Reshaping a nanobody against a Pseudomonadota toxin

A tyrosine on a loop of the target, a toxin from Pseudomonadota, lies where all three binding loops of a designed nanobody meet. Beside it are an arginine and a lysine, and beyond it run strands bearing valines and a glutamate. Every structure and outcome here is a computer prediction, and none is a laboratory measurement.

Target sequence: MGTYKLTQAAAADFEHIFDFGIDTFGLEQALAYQNGLKQRFDELSEQPELFPAVEHLRKGYRRSSYGSHAIYYGIEEGGVVIVRILGQQNLEKAF

Starting nanobody: QVQLVETGGGLVQPGGSLKLSCAASGSISSDYDMGWYRQAPGKQRELVATMYPDGGTRSEDSVKGRFTISRDNAKNTVYLQMNSLKPEDTAVYYCNALDVSNGFRDYWGQGTQVTVSS

In silico complex, binder last:
Amino acid sequence: MGTYKLTQAAAADFEHIFDFGIDTFGLEQALAYQNGLKQRFDELSEQPELFPAVEHLRKGYRRSSYGSHAIYYGIEEGGVVIVRILGQQNLEKAF
Amino acid sequence: QVQLVETGGGLVQPGGSLKLSCAASGSISSDYDMGWYRQAPGKQRELVATMYPDGGTRSEDSVKGRFTISRDNAKNTVYLQMNSLKPEDTAVYYCNALDVSNGFRDYWGQGTQVTVSS
Repeated sequence: MGTYKLTQAAAADFEHIFDFGIDTFGLEQALAYQNGLKQRFDELSEQPELFPAVEHLRKGYRRSSYGSHAIYYGIEEGGVVIVRILGQQNLEKAF
Repeated sequence: QVQLVETGGGLVQPGGSLKLSCAASGSISSDYDMGWYRQAPGKQRELVATMYPDGGTRSEDSVKGRFTISRDNAKNTVYLQMNSLKPEDTAVYYCNALDVSNGFRDYWGQGTQVTVSS
């Protein structure tokens, strides 16, 4: 049984995504999207190698697309670490 | 701007141990993935062990159980404890910092030589 953790940066991303969702689509849709992300994090913790590697960043880092975001995560003993959650339109700012 | 300096390399007999240190100048925050790489002559540089920003660790299969990465945030230093050394571990060992908050920009040390020879 795997677990997941968010880095400080990923937690900030996660909160920002929720706040943006409330402002743009309303609370109901923001909650649905946030719950979907949490469900994906659970999937990553249980099957960490299911999604493509991004070896050019670092061996062990992988990327999982969810909605309009990419979840960057690493594999560690007993689970995964969610490192960043980046929007397609915001990739330039993060890079 | 981060500068990394590796120390602790040297000559050791098979079965021996070494502890490498990577001292960082400048602030390494919780947003850095710290790692150790090695490069043997004529080979590509390969990841040996990493410590993710949350403190979780991963070691490559070839060194699992023998090498342990650790961090002392108060000293701004990352370590690689190498036990049960084998001749195939001979390489230049490099410290690497990956800034996950700034476009995954990375920084490299100059390396320290480890030689395992009978």

Residues are numbered sequentially along each chain, without an antibody numbering scheme. That tyrosine is the target's Y61, and the binder reaches it with D33 in CDR1, Y52 in CDR2, and L98 and F104 in CDR3. Each round makes substitutions in the parent, the best design so far, and compares the variant with it. Substituted residues always belong to the binder.

Round 1 combines D33->E, G56->S and V100->F, and the variant's predicted binding is inferior to the parent's. In the parent, D33 forms a salt bridge with target R58 and a hydrogen bond with Y61, G56 grazes target E76, and V100 rests on target V83. Glutamate lengthens the acid and phenylalanine adds bulk, so either might spoil a close fit, but the variant cannot be placed reliably enough to tell.

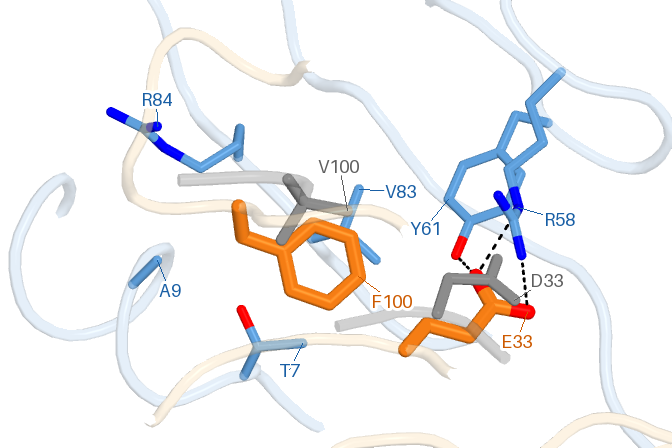
V100->F and D33->E near target R58, Y61, V83 and R84, with old side chains gray, new ones orange and target residues blue. Here and below, any dashes link polar atoms that lie close in one sampled model; the text goes by what most predictions agree on, which may be fewer bonds.

Round 2 brings D33->I and G56->L, which are likely detrimental to binding. No dependable pose emerges. Isoleucine can supply neither the charge that pairs with target R58 nor the side-chain hydrogen bond to Y61, though the leucine in CDR2 may share the blame.

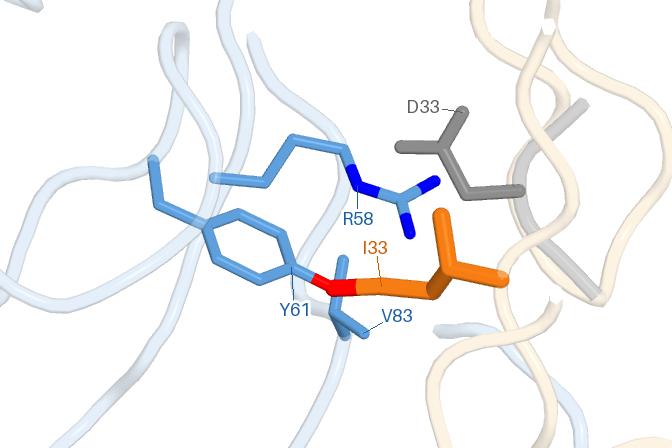
D33->I beside target R58, Y61 and V83.

Given G56->S and V100->F in round 3, the model expects diminished binding, again with an uncertain pose. This is round 1 with D33 left intact, so the pair is harmful even without the glutamate. The ring may be too large for valine's spot on target V83, or the CDR2 loop may need its glycine.

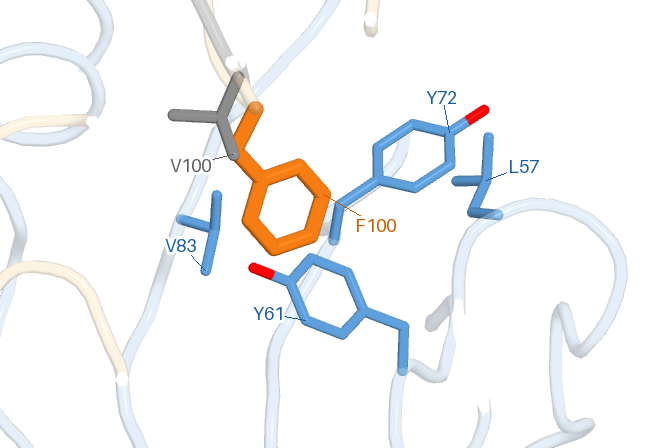
V100->F, laid onto the parent's pose, with target L57, Y61, Y72 and V83.

In round 4, the variant with G56->K and G103->L is predicted to perform worse than the parent, and its placement is unclear. The two glycines only brush the target, at E76 and F95 respectively, so lost contacts explain little. Glycine allows backbone shapes that other residues resist, which may matter here.

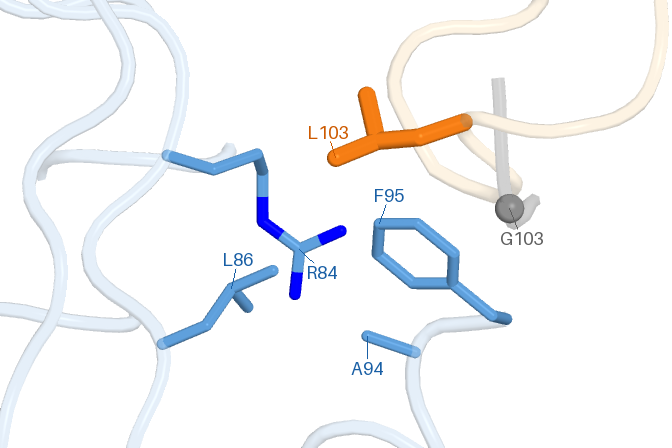
G103->L, laid onto the parent's pose, with target R84, L86, A94 and F95.

If round 5's G56->E and T57->S were made, binding would probably be compromised. Both CDR2 positions lie at the fringe of target E76, with T57 also near E77, and the variant has no trustworthy pose. Another acid could be repelled there, but neutral and positive replacements of G56 have also accompanied losses, so charge cannot be the whole account.

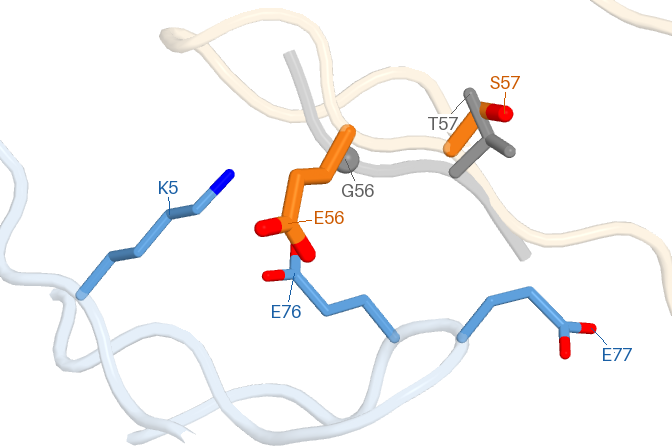
G56->E and T57->S, laid onto the parent's pose, with target K5, E76 and E77.

Round 6 pairs D54->H with S101->K, and predicted binding is superior to the parent's. D54 in CDR2 holds a negative charge close to target E76. Histidine replaces that repulsion with a hydrogen bond, keeps the contact with V81 and reaches K5. In CDR3, S101 only skims target R84, whereas K101 makes a backbone hydrogen bond with it. Relief of the charge conflict is a plausible cause, though neither substitution is tested alone. This variant becomes the parent.

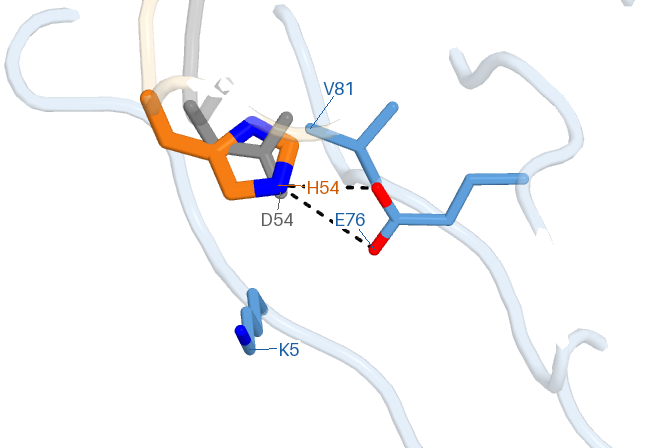
D54->H among target K5, E76 and V81.

Round 7's Y52->I and F104->M are likely to be severely detrimental to binding. Y52 spreads across target Y61, G74, I75, E76 and V81 and hydrogen-bonds to the I75 backbone, while F104 lies against L57, Y61 and R84. With both rings gone, the model cannot settle on a pose, suggesting that greasiness alone does not replace a broad, flat surface at one or both sites.

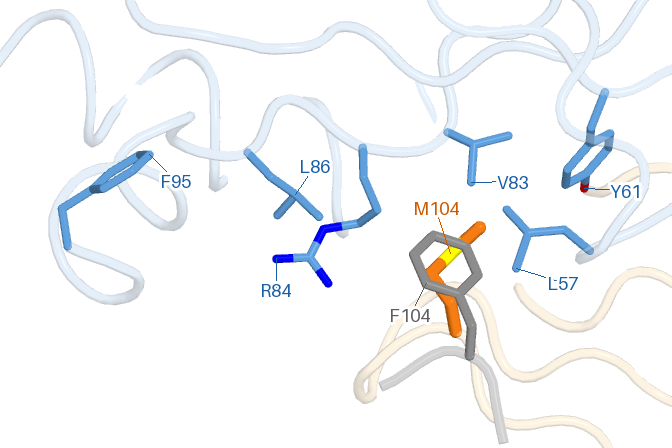
F104->M with target L57, Y61, R84 and their neighbors.

Given Y52->F and K101->R in round 8, the model expects improved binding. F52 gives up the hydrogen bond to target I75 but keeps the tyrosine's other contacts, so the hydroxyl appears dispensable. R101 trades the backbone bond with target R84 for contact with A9 on a helix. The gain cannot be assigned to either alone, and both pass into the new parent.

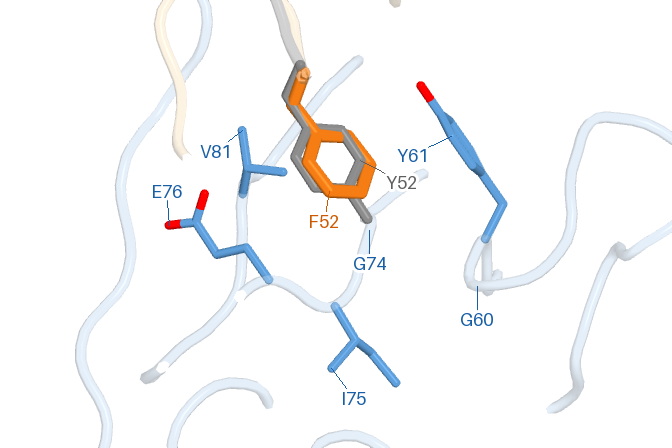
Y52->F against target Y61, G74, I75, E76 and V81.

In round 9, the variant with D33->I and L98->K is predicted to perform far worse than the parent, with no credible pose. D33 and CDR3's L98 both lie against target R58 and Y61. The changes remove the acid that pairs with that arginine and put a positive charge next to it, probably turning attraction into repulsion.

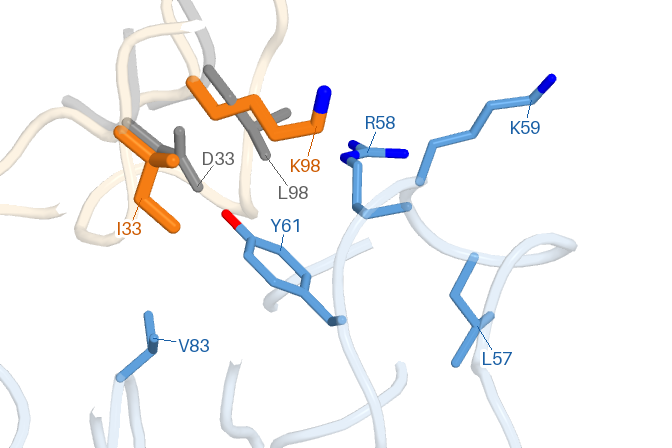
D33->I and L98->K with target L57, R58, K59 and Y61.

If round 10's G56->Y and S59->D were made, binding would probably be badly compromised. The original CDR2 residues make only glancing contact with target E76 and E77, respectively, and the variant's position is unresolved. Losing the glycine or bringing an acid toward E77 could be responsible.

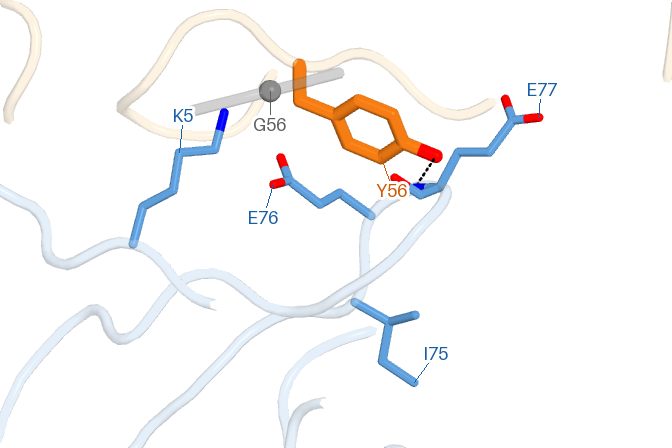
G56->Y near target K5, I75, E76 and E77.

Round 11 combines S30->D and G56->L, and predicted binding is far inferior to the parent's. S30 in CDR1 hydrogen-bonds to target Q8, and aspartate's side chain could accept such a bond but not donate one. Without a reliable pose, that remains conjecture. Every variant replacing G56 has fared worse, although always with another change alongside.

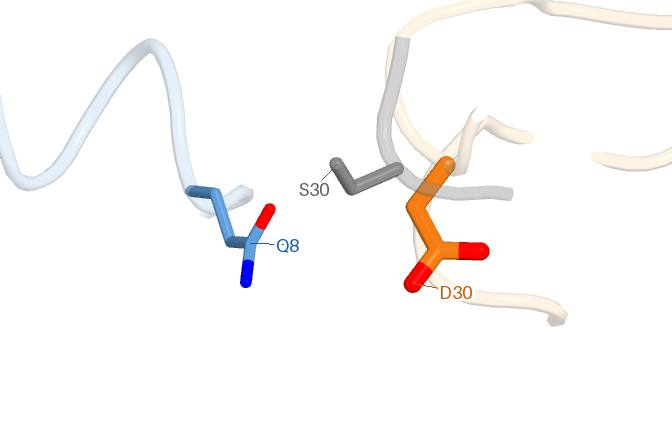
S30->D beside target Q8.

Round 12's F52->L and N96->V are likely detrimental to binding. L52 covers much of the ring's patch but loses target I75. In CDR3, valine cannot make N96's hydrogen bond to target R58 and hardly reaches it. Binder T50 picks up a bond to that arginine and H54 meets target T7, while S30 loses its bond to Q8. The new contacts apparently fail to offset the losses.

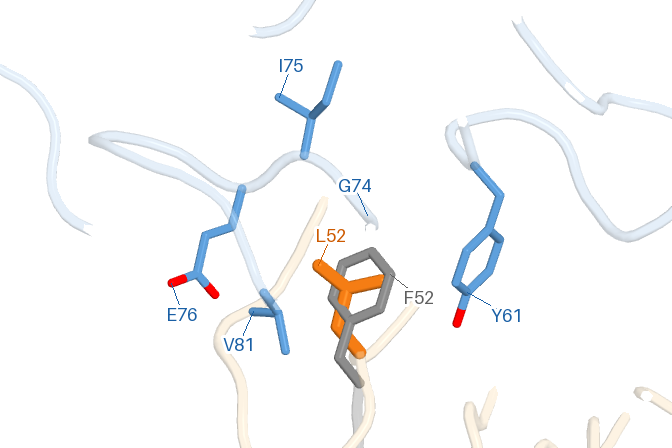
F52->L against target Y61, G74, I75, E76 and V81.

Given F52->M and F104->L in round 13, the model expects greatly diminished binding and finds no convincing pose. F52 covers the target's strands around I75, and F104 now touches Y72 as well as L57, Y61 and R84. As in round 7, nonaromatic side chains seem unable to stand in for both rings at once.

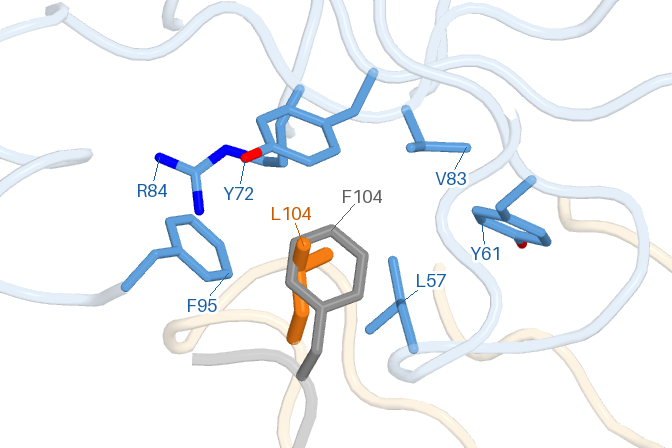
F104->L with target L57, Y61, Y72 and R84.

In round 14, the variant with L98->Q, R101->L and F104->V is predicted to perform far worse than the parent. These CDR3 changes put a polar group where leucine meets target R58 and Y61, shorten the side chain reaching A9, and shrink the one against L57 and Y61. The pose is too uncertain to show which matters most.

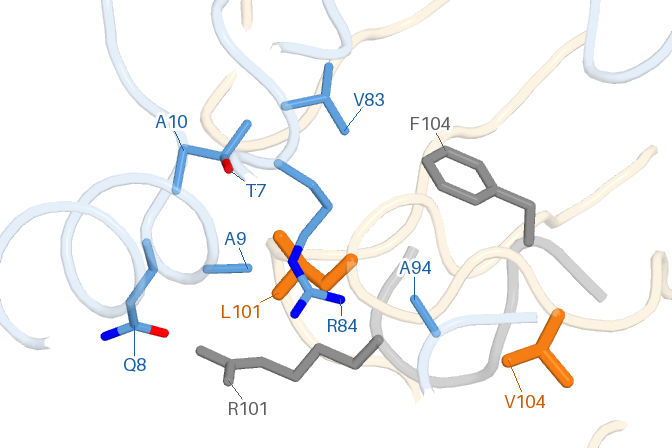
F104->V and R101->L, laid onto the parent's pose, with target A9, V83, R84 and nearby residues.

If round 15's H54->T, V100->I and G103->D were made, binding would probably be improved. H54 has no consistent target contact in the current parent, whereas T54 rests against target K5 and T7. I100 keeps valine's contact with V83 and its backbone bond to R84, and also reaches T7. Position 103 has no stable contact before or after, and F104 loses target Y72. Closer packing around T7 may explain the gain, though no substitution is isolated. All three are carried forward.

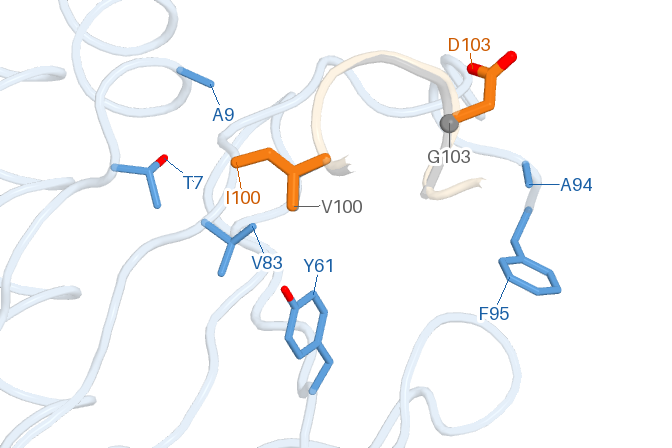
V100->I and G103->D with target T7, Y61, V83 and F95.

Round 16 pairs T57->A with R101->K, and predicted binding is inferior to the parent's. A57 retains the backbone-to-backbone hydrogen bond that T57 now makes with target E77. K101 regains its backbone bond to target R84 but gives up A9. Binder F104 shifts from target Y61 to F95, and binder D106 gains a salt bridge with target R58. Together with round 8, this hints that arginine suits position 101 better, though the alanine may contribute.

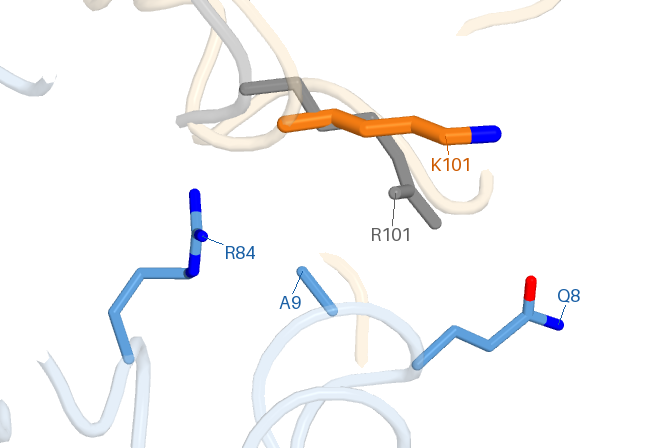
R101->K near target Q8, A9 and R84.

Round 17's I100->L and F104->Y are likely to be severely detrimental to binding. L100 keeps the backbone bond to target R84 but leaves T7 and V83 for Y61. Y104 abandons L57, Y61 and R84 for K93, A94 and F95 at the target's tail. Binder D31 gains hydrogen bonds to the backbone of target Q8 and A9, evidently too little to compensate. Two conservative changes seem enough to rearrange how CDR3 sits.

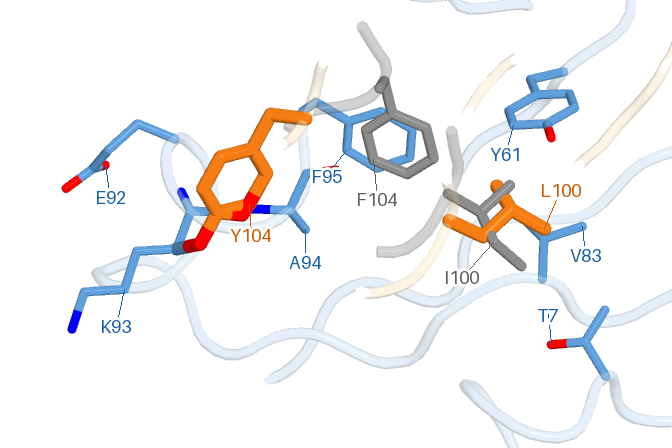
F104->Y and I100->L with target T7, Y61, V83, K93, A94 and F95.

Given L98->P and R101->F in round 18, the model expects much weaker binding and cannot place the variant with confidence. Proline removes the leucine side chain from target R58 and Y61 and constrains the backbone, while phenylalanine replaces the flexible arginine at A9. Either could distort CDR3.

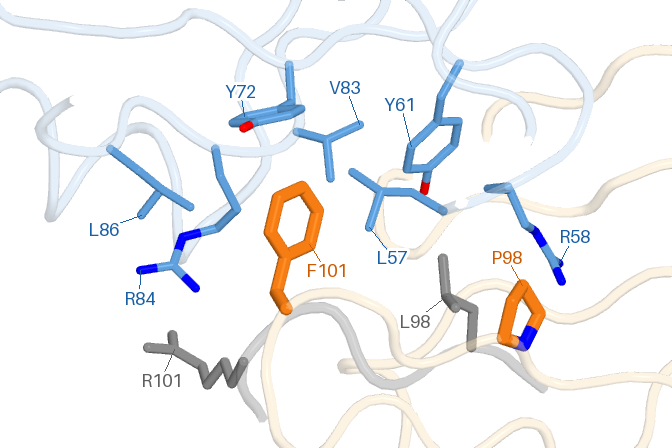
R101->F and L98->P, laid onto the parent's pose, with target R58, Y61, V83 and R84.

The best design overall comes from round 15 and differs from the start by Y52->F, D54->T, V100->I, S101->R and G103->D. Its predicted binding is far better than the starting nanobody's, and confidence in its modelled interface is moderate.

Final nanobody: QVQLVETGGGLVQPGGSLKLSCAASGSISSDYDMGWYRQAPGKQRELVATMFPTGGTRSEDSVKGRFTISRDNAKNTVYLQMNSLKPEDTAVYYCNALDIRNDFRDYWGQGTQVTVSS

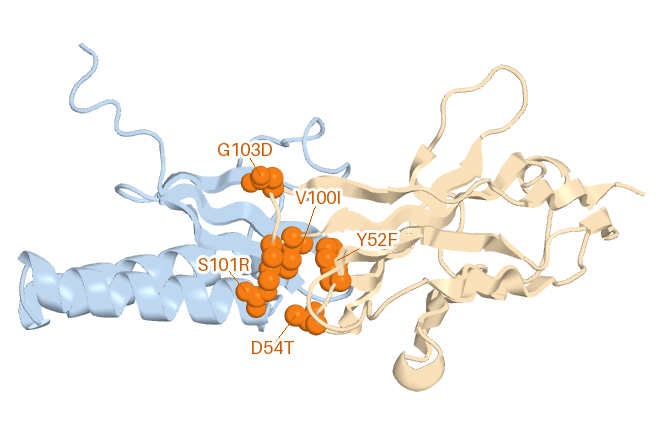
The final complex, with the target pale blue, the binder pale orange and side chains that differ from the start as orange spheres.

For this target, the predictions favor a binder that surrounds the loop carrying R58 and Y61. Binder D33 supplies the acid, N96 a hydrogen bond, and L98 and F104 the nonpolar cover. Along the target's strands, they favor an aromatic ring at binder position 52, a small uncharged residue at 54, and a β-branched hydrophobic one at 100, with isoleucine spanning target T7 and V83. Arginine at 101 extends the interface to target A9. At the edges, binder L47 meets target K59, while binder T57 and K64 hold target E77 through a backbone bond and a salt bridge.

The same predictions argue against acids near target E76 and E77, lysine at binder position 98, and replacing G56, D33 or F104. Because every round changes several residues together, these preferences are inferences from combinations rather than verdicts on single substitutions.